Scientist: The target is tetratricopeptide repeat protein 36 from Endopterygota, possibly just one domain of it. Target sequence: MTSTKKTLCQAYCQRGLLHRRADRTDEARTDFEIAAKMGSRFAKGQLIELNPYAALCNQMLQRVMDTLK
The binder is an antibody Fv, heavy and light. Starting sequences: VH: QVQLVQSGAEVKKPGASVKVSCKASGYTFTDYNMHWVRQAPGQGLEWMGEIYPRSGYTNYNEKFKSRVTMTRDTSTSTVYMELSSLRSEDTAVYYCAREDDFTDGGLWGQGTTVTVSS VL: DIQMTQSPSSLSASVGDRVTITCRASQGILDNLAWYQQKPGKAPKLLIYSADDLHTGVPSRFSGSGSGTDFTFTISSLQPEDIATYYCQQDYDLPLTFGQGTKLEIK
What does the site look like?

Colleague: It's mostly helical, with M1, G39 and S40 in loops. It mixes positive charge (K6, R20, R21, R41), polar glutamines (Q10, Q14, Q46, Q59) and greasy or aromatic surface (L17, F42, I48, P52, A55, L56). Residues are numbered straight along each chain, not by an antibody scheme. Every structure here, and every gain, loss or tie, is a computed estimate, not a measurement.

Scientist: Take the variant with heavy D31Q, Y57Q and F102S. Does the binder become less sticky toward the target?

Colleague: Yes, it's predicted to be less sticky, so the starting design stays the reference. There, heavy D31 in CDR-H1 packs on target L17 and forms salt bridges with R20 and R21. Heavy Y57 in CDR-H2 lies on I48, A55 and Q59, and heavy F102 in CDR-H3 on Q10. Glutamine carries no charge to pair with the arginines, which may contribute. The variant's modelled pose is too uncertain to say more, or to divide the blame.

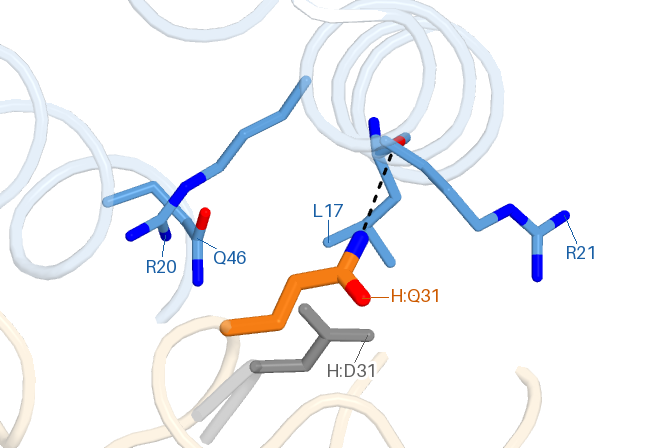
Heavy D31Q, old side chain gray and new one orange, with target L17, R20, R21 and Q46 in blue. Here and below, any dashes link polar atoms that lie close in one sampled model; some don't hold up in repeat predictions, and the text doesn't count them.

Scientist: Now heavy Y52M, R54K, F102T and T103L together. Does binding to the target drop?

Colleague: No, the prediction is that it climbs, and this variant becomes the reference. In CDR-H2, M52 keeps the tyrosine's packing on target I48 and E49 but leaves G45. K54 does what R54 did: its backbone hydrogen-bonds to E49 while its positive charge sits near R20. In CDR-H3, T102 touches Q10 and Q14 only lightly, and L103 has no steady contact. Heavy Y57 gains a hydrogen bond to Q59, while heavy D31 loses its salt bridge with R20. Those contacts don't really explain the gain.

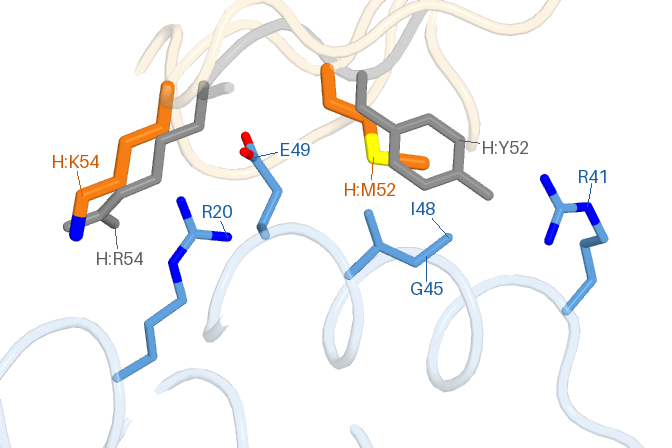
Heavy Y52M and R54K near target R20, R41, G45, I48 and E49.

Scientist: Your verdict on heavy N59T and E99S with light D52L: a help, a hindrance, or neither?

Colleague: A hindrance, by prediction, so the reference stands. Light D52 in CDR-L2 has a salt bridge with target K6, and leucine can't replace that charge, a plausible part of the loss. Heavy E99 in CDR-H3 packs on F42, and heavy N59 in CDR-H2 only grazes Q59. The new pose isn't reliable enough to show what the replacements do, and the three changes aren't separated.

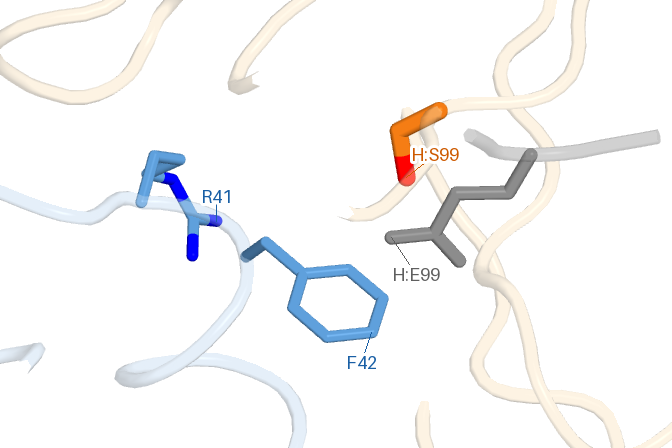
Heavy E99S near target R41 and F42.

Scientist: Where does the variant with heavy N33A, M52Y and G105S land relative to the reference?

Colleague: Above it, according to the predictions, so it takes over as the reference. Position 52 is tyrosine again, now packing on target G45 and E49 where methionine had I48 and E49. N33 in CDR-H1 had only faint contact with G45 and E49, and A33 has none that lasts. Position 105 in CDR-H3 is clear of the target before and after. That's a trade of contacts rather than an obvious improvement, so the cause stays open.

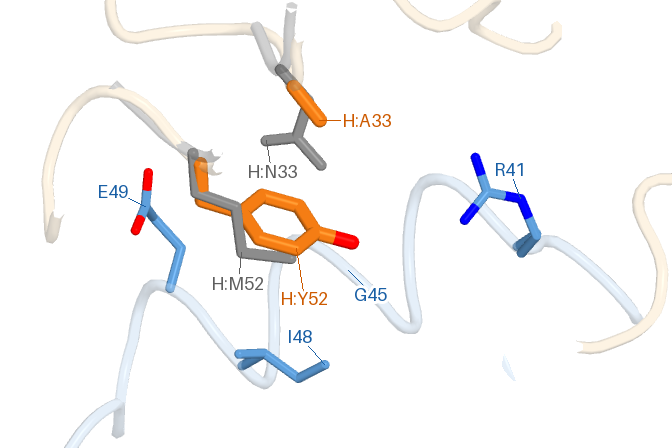
Heavy M52Y and N33A near target R41, G45, I48 and E49.

Scientist: Heavy E99L plus D101T: is the binder less sticky now?

Colleague: No, it's predicted to be far stickier, and it becomes the reference. Both acids packed on target F42, and neither replacement makes steady contact. Instead their neighbours in CDR-H3 engage: D100 packs on F42, and T102 packs on S40 and hydrogen-bonds to it. Heavy K65 also no longer sits near the like-charged R63. I'd infer that the loop resettles into a better fit, but the two changes can't be credited separately.

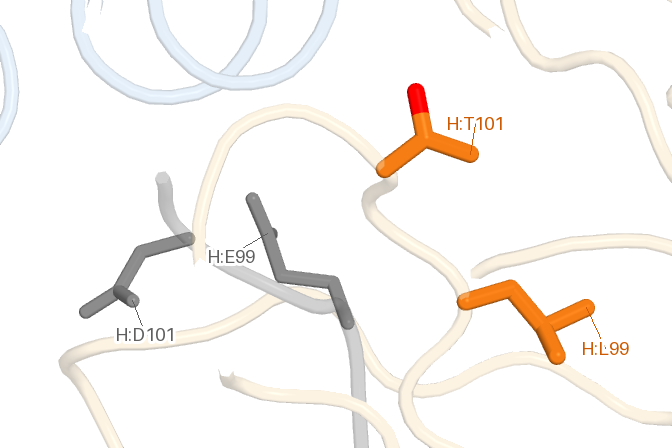
Heavy D101T and E99L, with the old binder laid onto the new pose; no target residue is close enough to be drawn.

Scientist: With heavy T102F and D104G, does binding drop?

Colleague: Yes, and the predicted drop is large, so the reference holds. In the reference, T102 packs on target Q10, C13 and S40, hydrogen-bonds to S40, and makes a backbone hydrogen bond to Q10. F102 keeps that backbone bond but loses C13 and the bond to S40, reaching K6 and C9 instead. Light S50 also loses its hydrogen bond to Q10. Position 104 touches nothing either way, so suspicion falls on phenylalanine, which is bulky and has no hydroxyl.

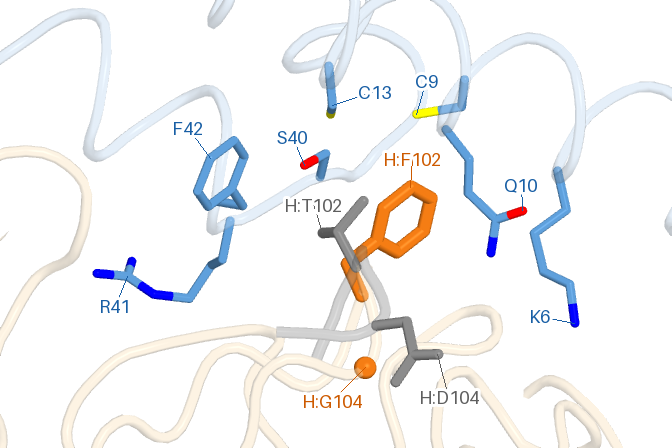
Heavy T102F and D104G near target K6, C9, Q10, C13, S40, R41 and F42.

Scientist: Heavy T102A with light S50N and D93P: help, hindrance or neither?

Colleague: A large hindrance, the predictions say, and the reference is unchanged. A102 retains only the backbone hydrogen bond to target Q10. Light N50, in CDR-L2, still holds K6 but gives up S50's hydrogen bond to Q10. Light D93 in CDR-L3 merely brushed R41, and P93 doesn't. Heavy L103 also loses its packing on Q10, C13 and Q14. New light-chain contacts, D91 on R41 and Y92 on G39, don't make up for it. Alanine's missing hydroxyl is a likely factor, though not an isolated one.

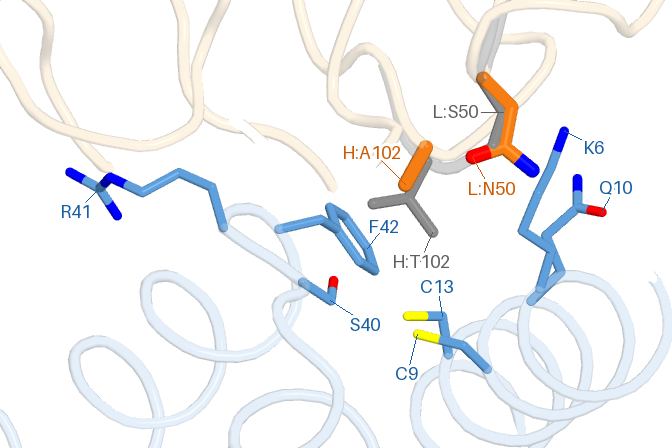
Heavy T102A and light S50N near target K6, C9, Q10, C13, S40, R41 and F42.

Scientist: And heavy T102F with light L30G, relative to the reference?

Colleague: Far below it in the predictions, so nothing carries forward. F102 again trades C13 and the hydrogen bond to S40 for contact with target K6 and C9. Light L30, in CDR-L1, packs on M1 and G39. Glycine has no side chain to do that, so both changes probably cost something.

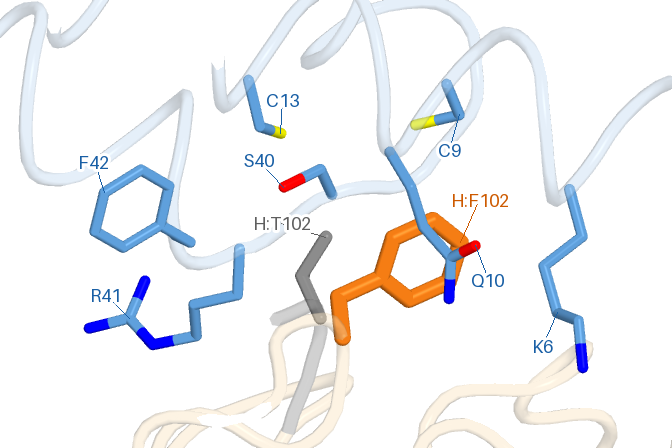
Heavy T102F near target K6, C9, Q10, C13, S40, R41 and F42.

Scientist: Try heavy K54S, T102F and L103V with light L94I. Less sticky?

Colleague: Yes, less sticky by prediction, and the reference stays. S54 keeps the backbone hydrogen bond to target E49 and removes the like charge near R20. But F102 loses both of T102's hydrogen bonds, packing on M1, K6, C9 and S40. L103 had packed on Q10, C13, Q14 and F42, and the smaller valine keeps only F42. In CDR-L3, I94 hardly meets R41, where L94 packed. Lost CDR-H3 contact is the likeliest reason.

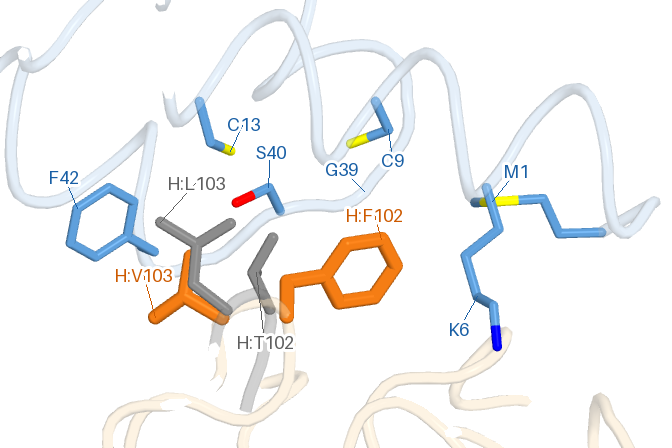
Heavy T102F and L103V near target M1, K6, C9, C13, G39, S40 and F42.

Scientist: Heavy Y32H, T102F and L103V: does binding drop?

Colleague: It does, and by a lot as modelled, so the reference remains. Heavy Y32, in CDR-H1, packs on target F42, while H32 makes only weak contact. F102 lies on M1, C9 and S40 without either of threonine's hydrogen bonds, and V103 again keeps just F42. Heavy K54 gains packing on E49 and light D91 on R41, yet the total still falls. Weaker packing around F42 may contribute.

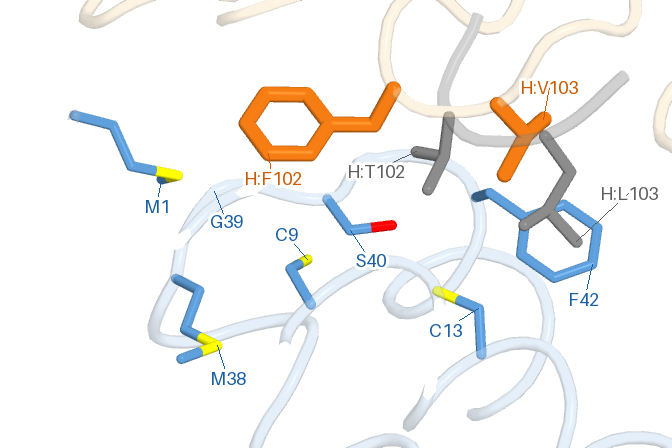
Heavy T102F and L103V near target M1, C9, C13, M38, G39, S40 and F42.

Scientist: What about heavy Y32F, T102S and L103N with light D31S?

Colleague: A hindrance, on the predictions, so the reference is kept. F32 still packs on target F42. S102 keeps its backbone bond to Q10 and its packing on S40, but not C13 or the hydrogen bond to S40. N103 only skims Q10, C13 and F42. Light D31 in CDR-L1 packs on K6, which S31 barely meets, though light D91 gains R41. Polar asparagine is a poor stand-in for greasy leucine, a probable part of the loss.

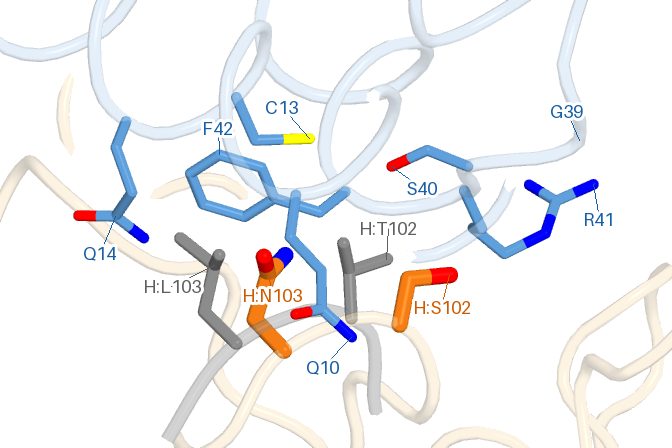
Heavy T102S and L103N near target Q10, C13, Q14, G39, S40, R41 and F42.

Scientist: Where do heavy Y32R and T102I with light D31S and Y49G land?

Colleague: Far below the reference, as predicted, and it doesn't change. I102 packs on target Q10 and C13 but loses S40 and both hydrogen bonds. R32 has slight contact with L17 and F42, and S31 little with K6. Light Y49, a framework residue, only grazed Q10, and G49 doesn't reach it. Heavy Y52 also loses I48, and L103 loses Q10. Isoleucine is greasy but can't hydrogen-bond through its side chain, which may matter here.

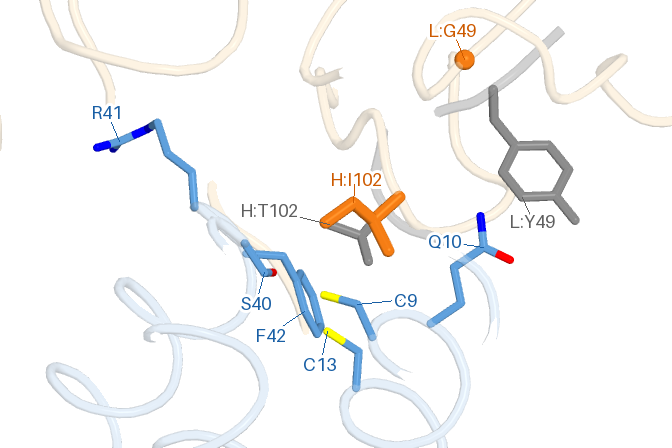
Heavy T102I and light Y49G near target C9, Q10, C13, S40, R41 and F42.

Scientist: Heavy P53L, T102F and L103V: less sticky?

Colleague: Much less sticky, if the predictions hold, so the reference stays put. In CDR-H2, L53 gains a backbone hydrogen bond to target E49, which P53 barely met. Light D91 gains packing on R41. Against that, F102 loses both of T102's hydrogen bonds, and V103 holds only F42. The CDR-H3 losses probably outweigh the gains.

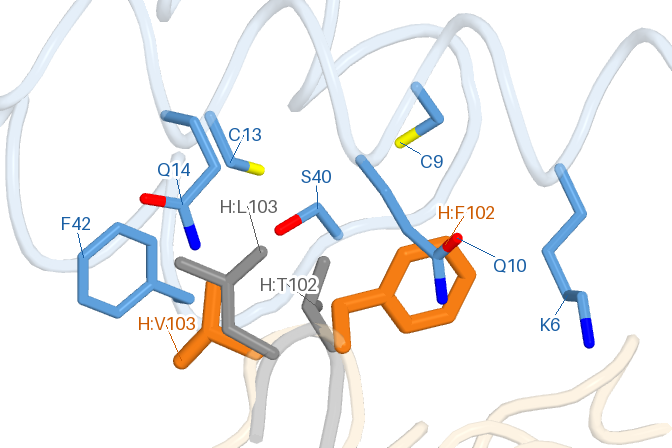
Heavy T102F and L103V near target K6, C9, Q10, C13, Q14, S40 and F42.

Scientist: And heavy T102F and L103D with light D93N. Does binding drop?

Colleague: Yes, a large drop is expected, and the reference is unmoved. F102 packs on target K6, C9, G39 and S40 without T102's hydrogen bonds. D103 makes no steady contact, and a charged side chain is a poor swap for leucine's greasy one. Light N93 loses D93's faint touch on R41, and light D53 loses a hydrogen bond to Q10.

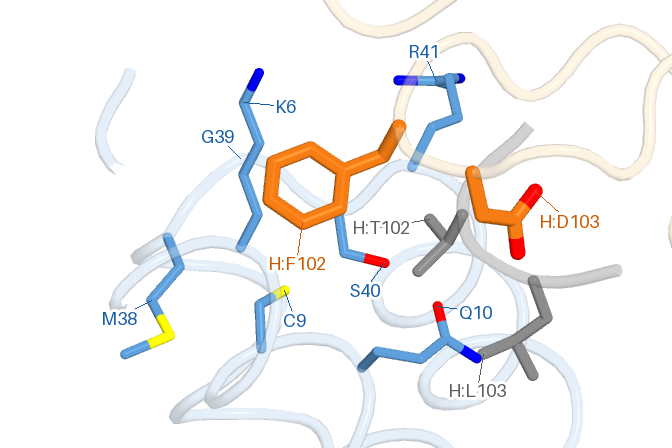
Heavy T102F and L103D near target K6, C9, Q10, M38, G39, S40 and R41.

Scientist: Heavy Y52D and D100Y: help, hindrance or neither?

Colleague: A large hindrance in the predictions, so the reference survives. There, Y52 packs on target G45, I48 and E49, and D100 on F42. Aspartate is smaller and would put negative charge near E49, a plausible penalty. The variant's own pose is too uncertain to confirm that, or to judge Y100.

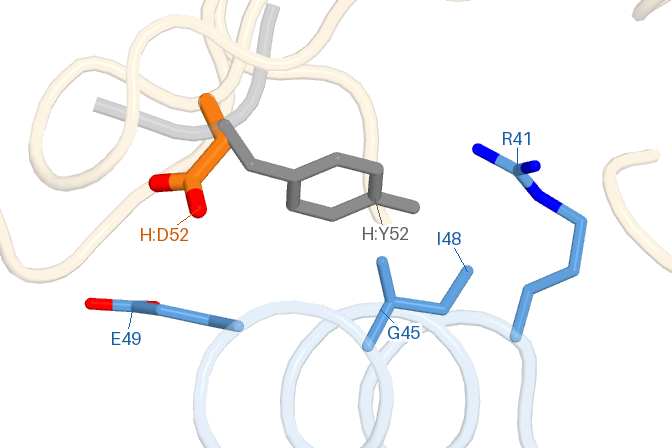
Heavy Y52D near target R41, G45, I48 and E49.

Scientist: Where does the variant with heavy Y52R, P53L and L103G plus light L30G sit?

Colleague: Far below the reference, by prediction, so it's set aside. R52 still packs on target G45 and E49 but loses I48. L53 gains its backbone bond to E49, and light D91 packs on R41. However, G103 and light G30 have no side chains to replace leucine's packing. Heavy T58 loses its backbone bond to Q59, and T102 its packing on Q10 and C13. The missing leucines are the simplest explanation, though not a proven one.

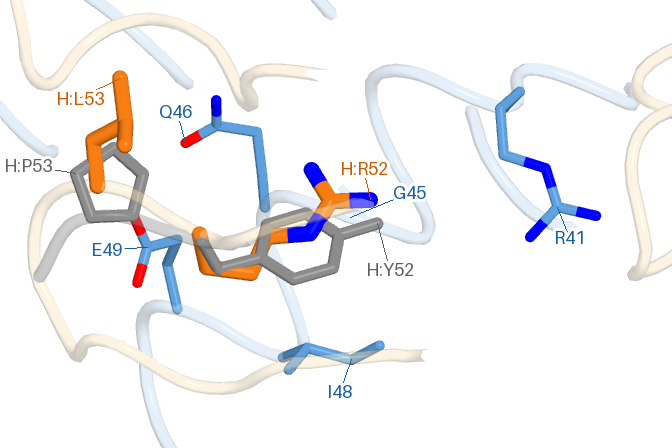
Heavy Y52R and P53L near target R41, G45, Q46, I48 and E49.

Scientist: Heavy D31T and L103P with light S50N and L94I: less sticky?

Colleague: Yes, predicted to be much less sticky, and the reference stays. T31 keeps the backbone hydrogen bond to target Q46 but loses L17 and the salt bridge with R21, as an uncharged residue would. P103 scarcely touches Q14. Light N50 keeps only its backbone bond to K6, and I94 hardly meets R41. Heavy T102 picks up F42 but loses Q10 and C13.

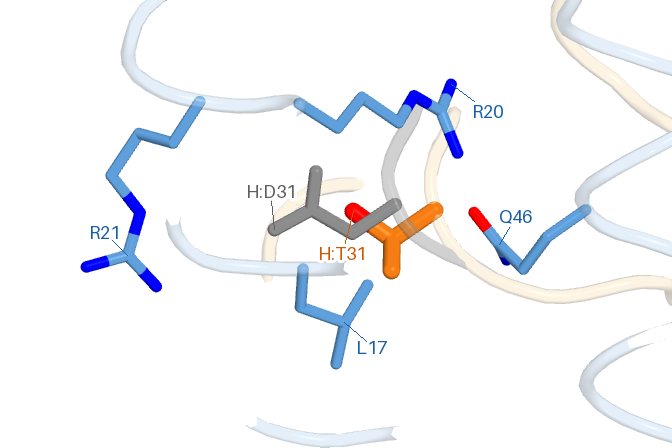
Heavy D31T near target L17, R20, R21 and Q46.

Scientist: So which design is the overall best?

Colleague: The one that gained E99L and D101T, predicted to be far better than the start. Final sequences: VH: QVQLVQSGAEVKKPGASVKVSCKASGYTFTDYAMHWVRQAPGQGLEWMGEIYPKSGYTNYNEKFKSRVTMTRDTSTSTVYMELSSLRSEDTAVYYCARLDTTLDSGLWGQGTTVTVSS VL: DIQMTQSPSSLSASVGDRVTITCRASQGILDNLAWYQQKPGKAPKLLIYSADDLHTGVPSRFSGSGSGTDFTFTISSLQPEDIATYYCQQDYDLPLTFGQGTKLEIK

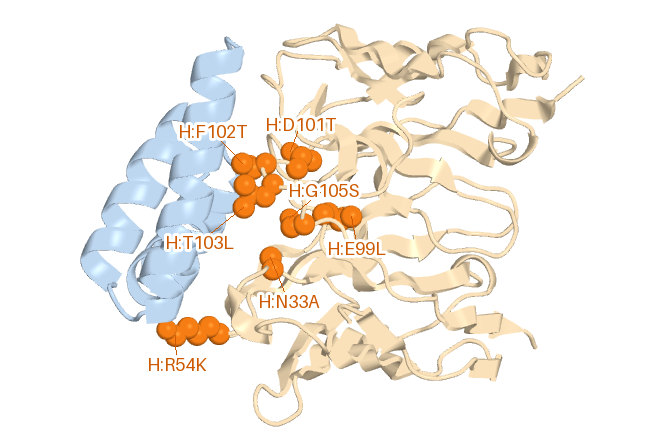
The whole final complex, target pale blue and binder pale orange, with side chains that differ from the start as orange spheres.

Scientist: What does this target want from a binder?

Colleague: The predictions favor a small, hydroxyl-bearing residue at heavy 102, beside target Q10, C13 and S40. Threonine beats every variant carrying phenylalanine, alanine, serine or isoleucine there, and the phenylalanine change paired with the contact-free D104G is the closest to a clean test. Next to it, heavy 103 wants leucine: valine, asparagine, aspartate, glycine and proline all appear in losing variants, always alongside other changes.

Scientist: And elsewhere?

Colleague: Keep negative charge facing the target's positive patches: heavy D31 near R21, heavy E50 near R41, and light D52 and D53 near K6. Heavy 52 favors tyrosine over G45, I48 and E49. Methionine was carried forward once, while aspartate and arginine appear only in large losses. Heavy Y32 and Y57 supply further aromatic packing, and light L30 covers M1 and G39. Light S50 reaches both K6 and Q10, and asparagine there loses the Q10 bond.

Scientist: What should be avoided?

Colleague: Bulk at heavy 102, polar or missing side chains at heavy 103, and loss of the acids facing K6 and R21. Leucine at heavy 99 and threonine at 101 are worth keeping as a pair, since they were never tested apart. Most of the other lessons also come from combined changes, so they're leanings, not rules.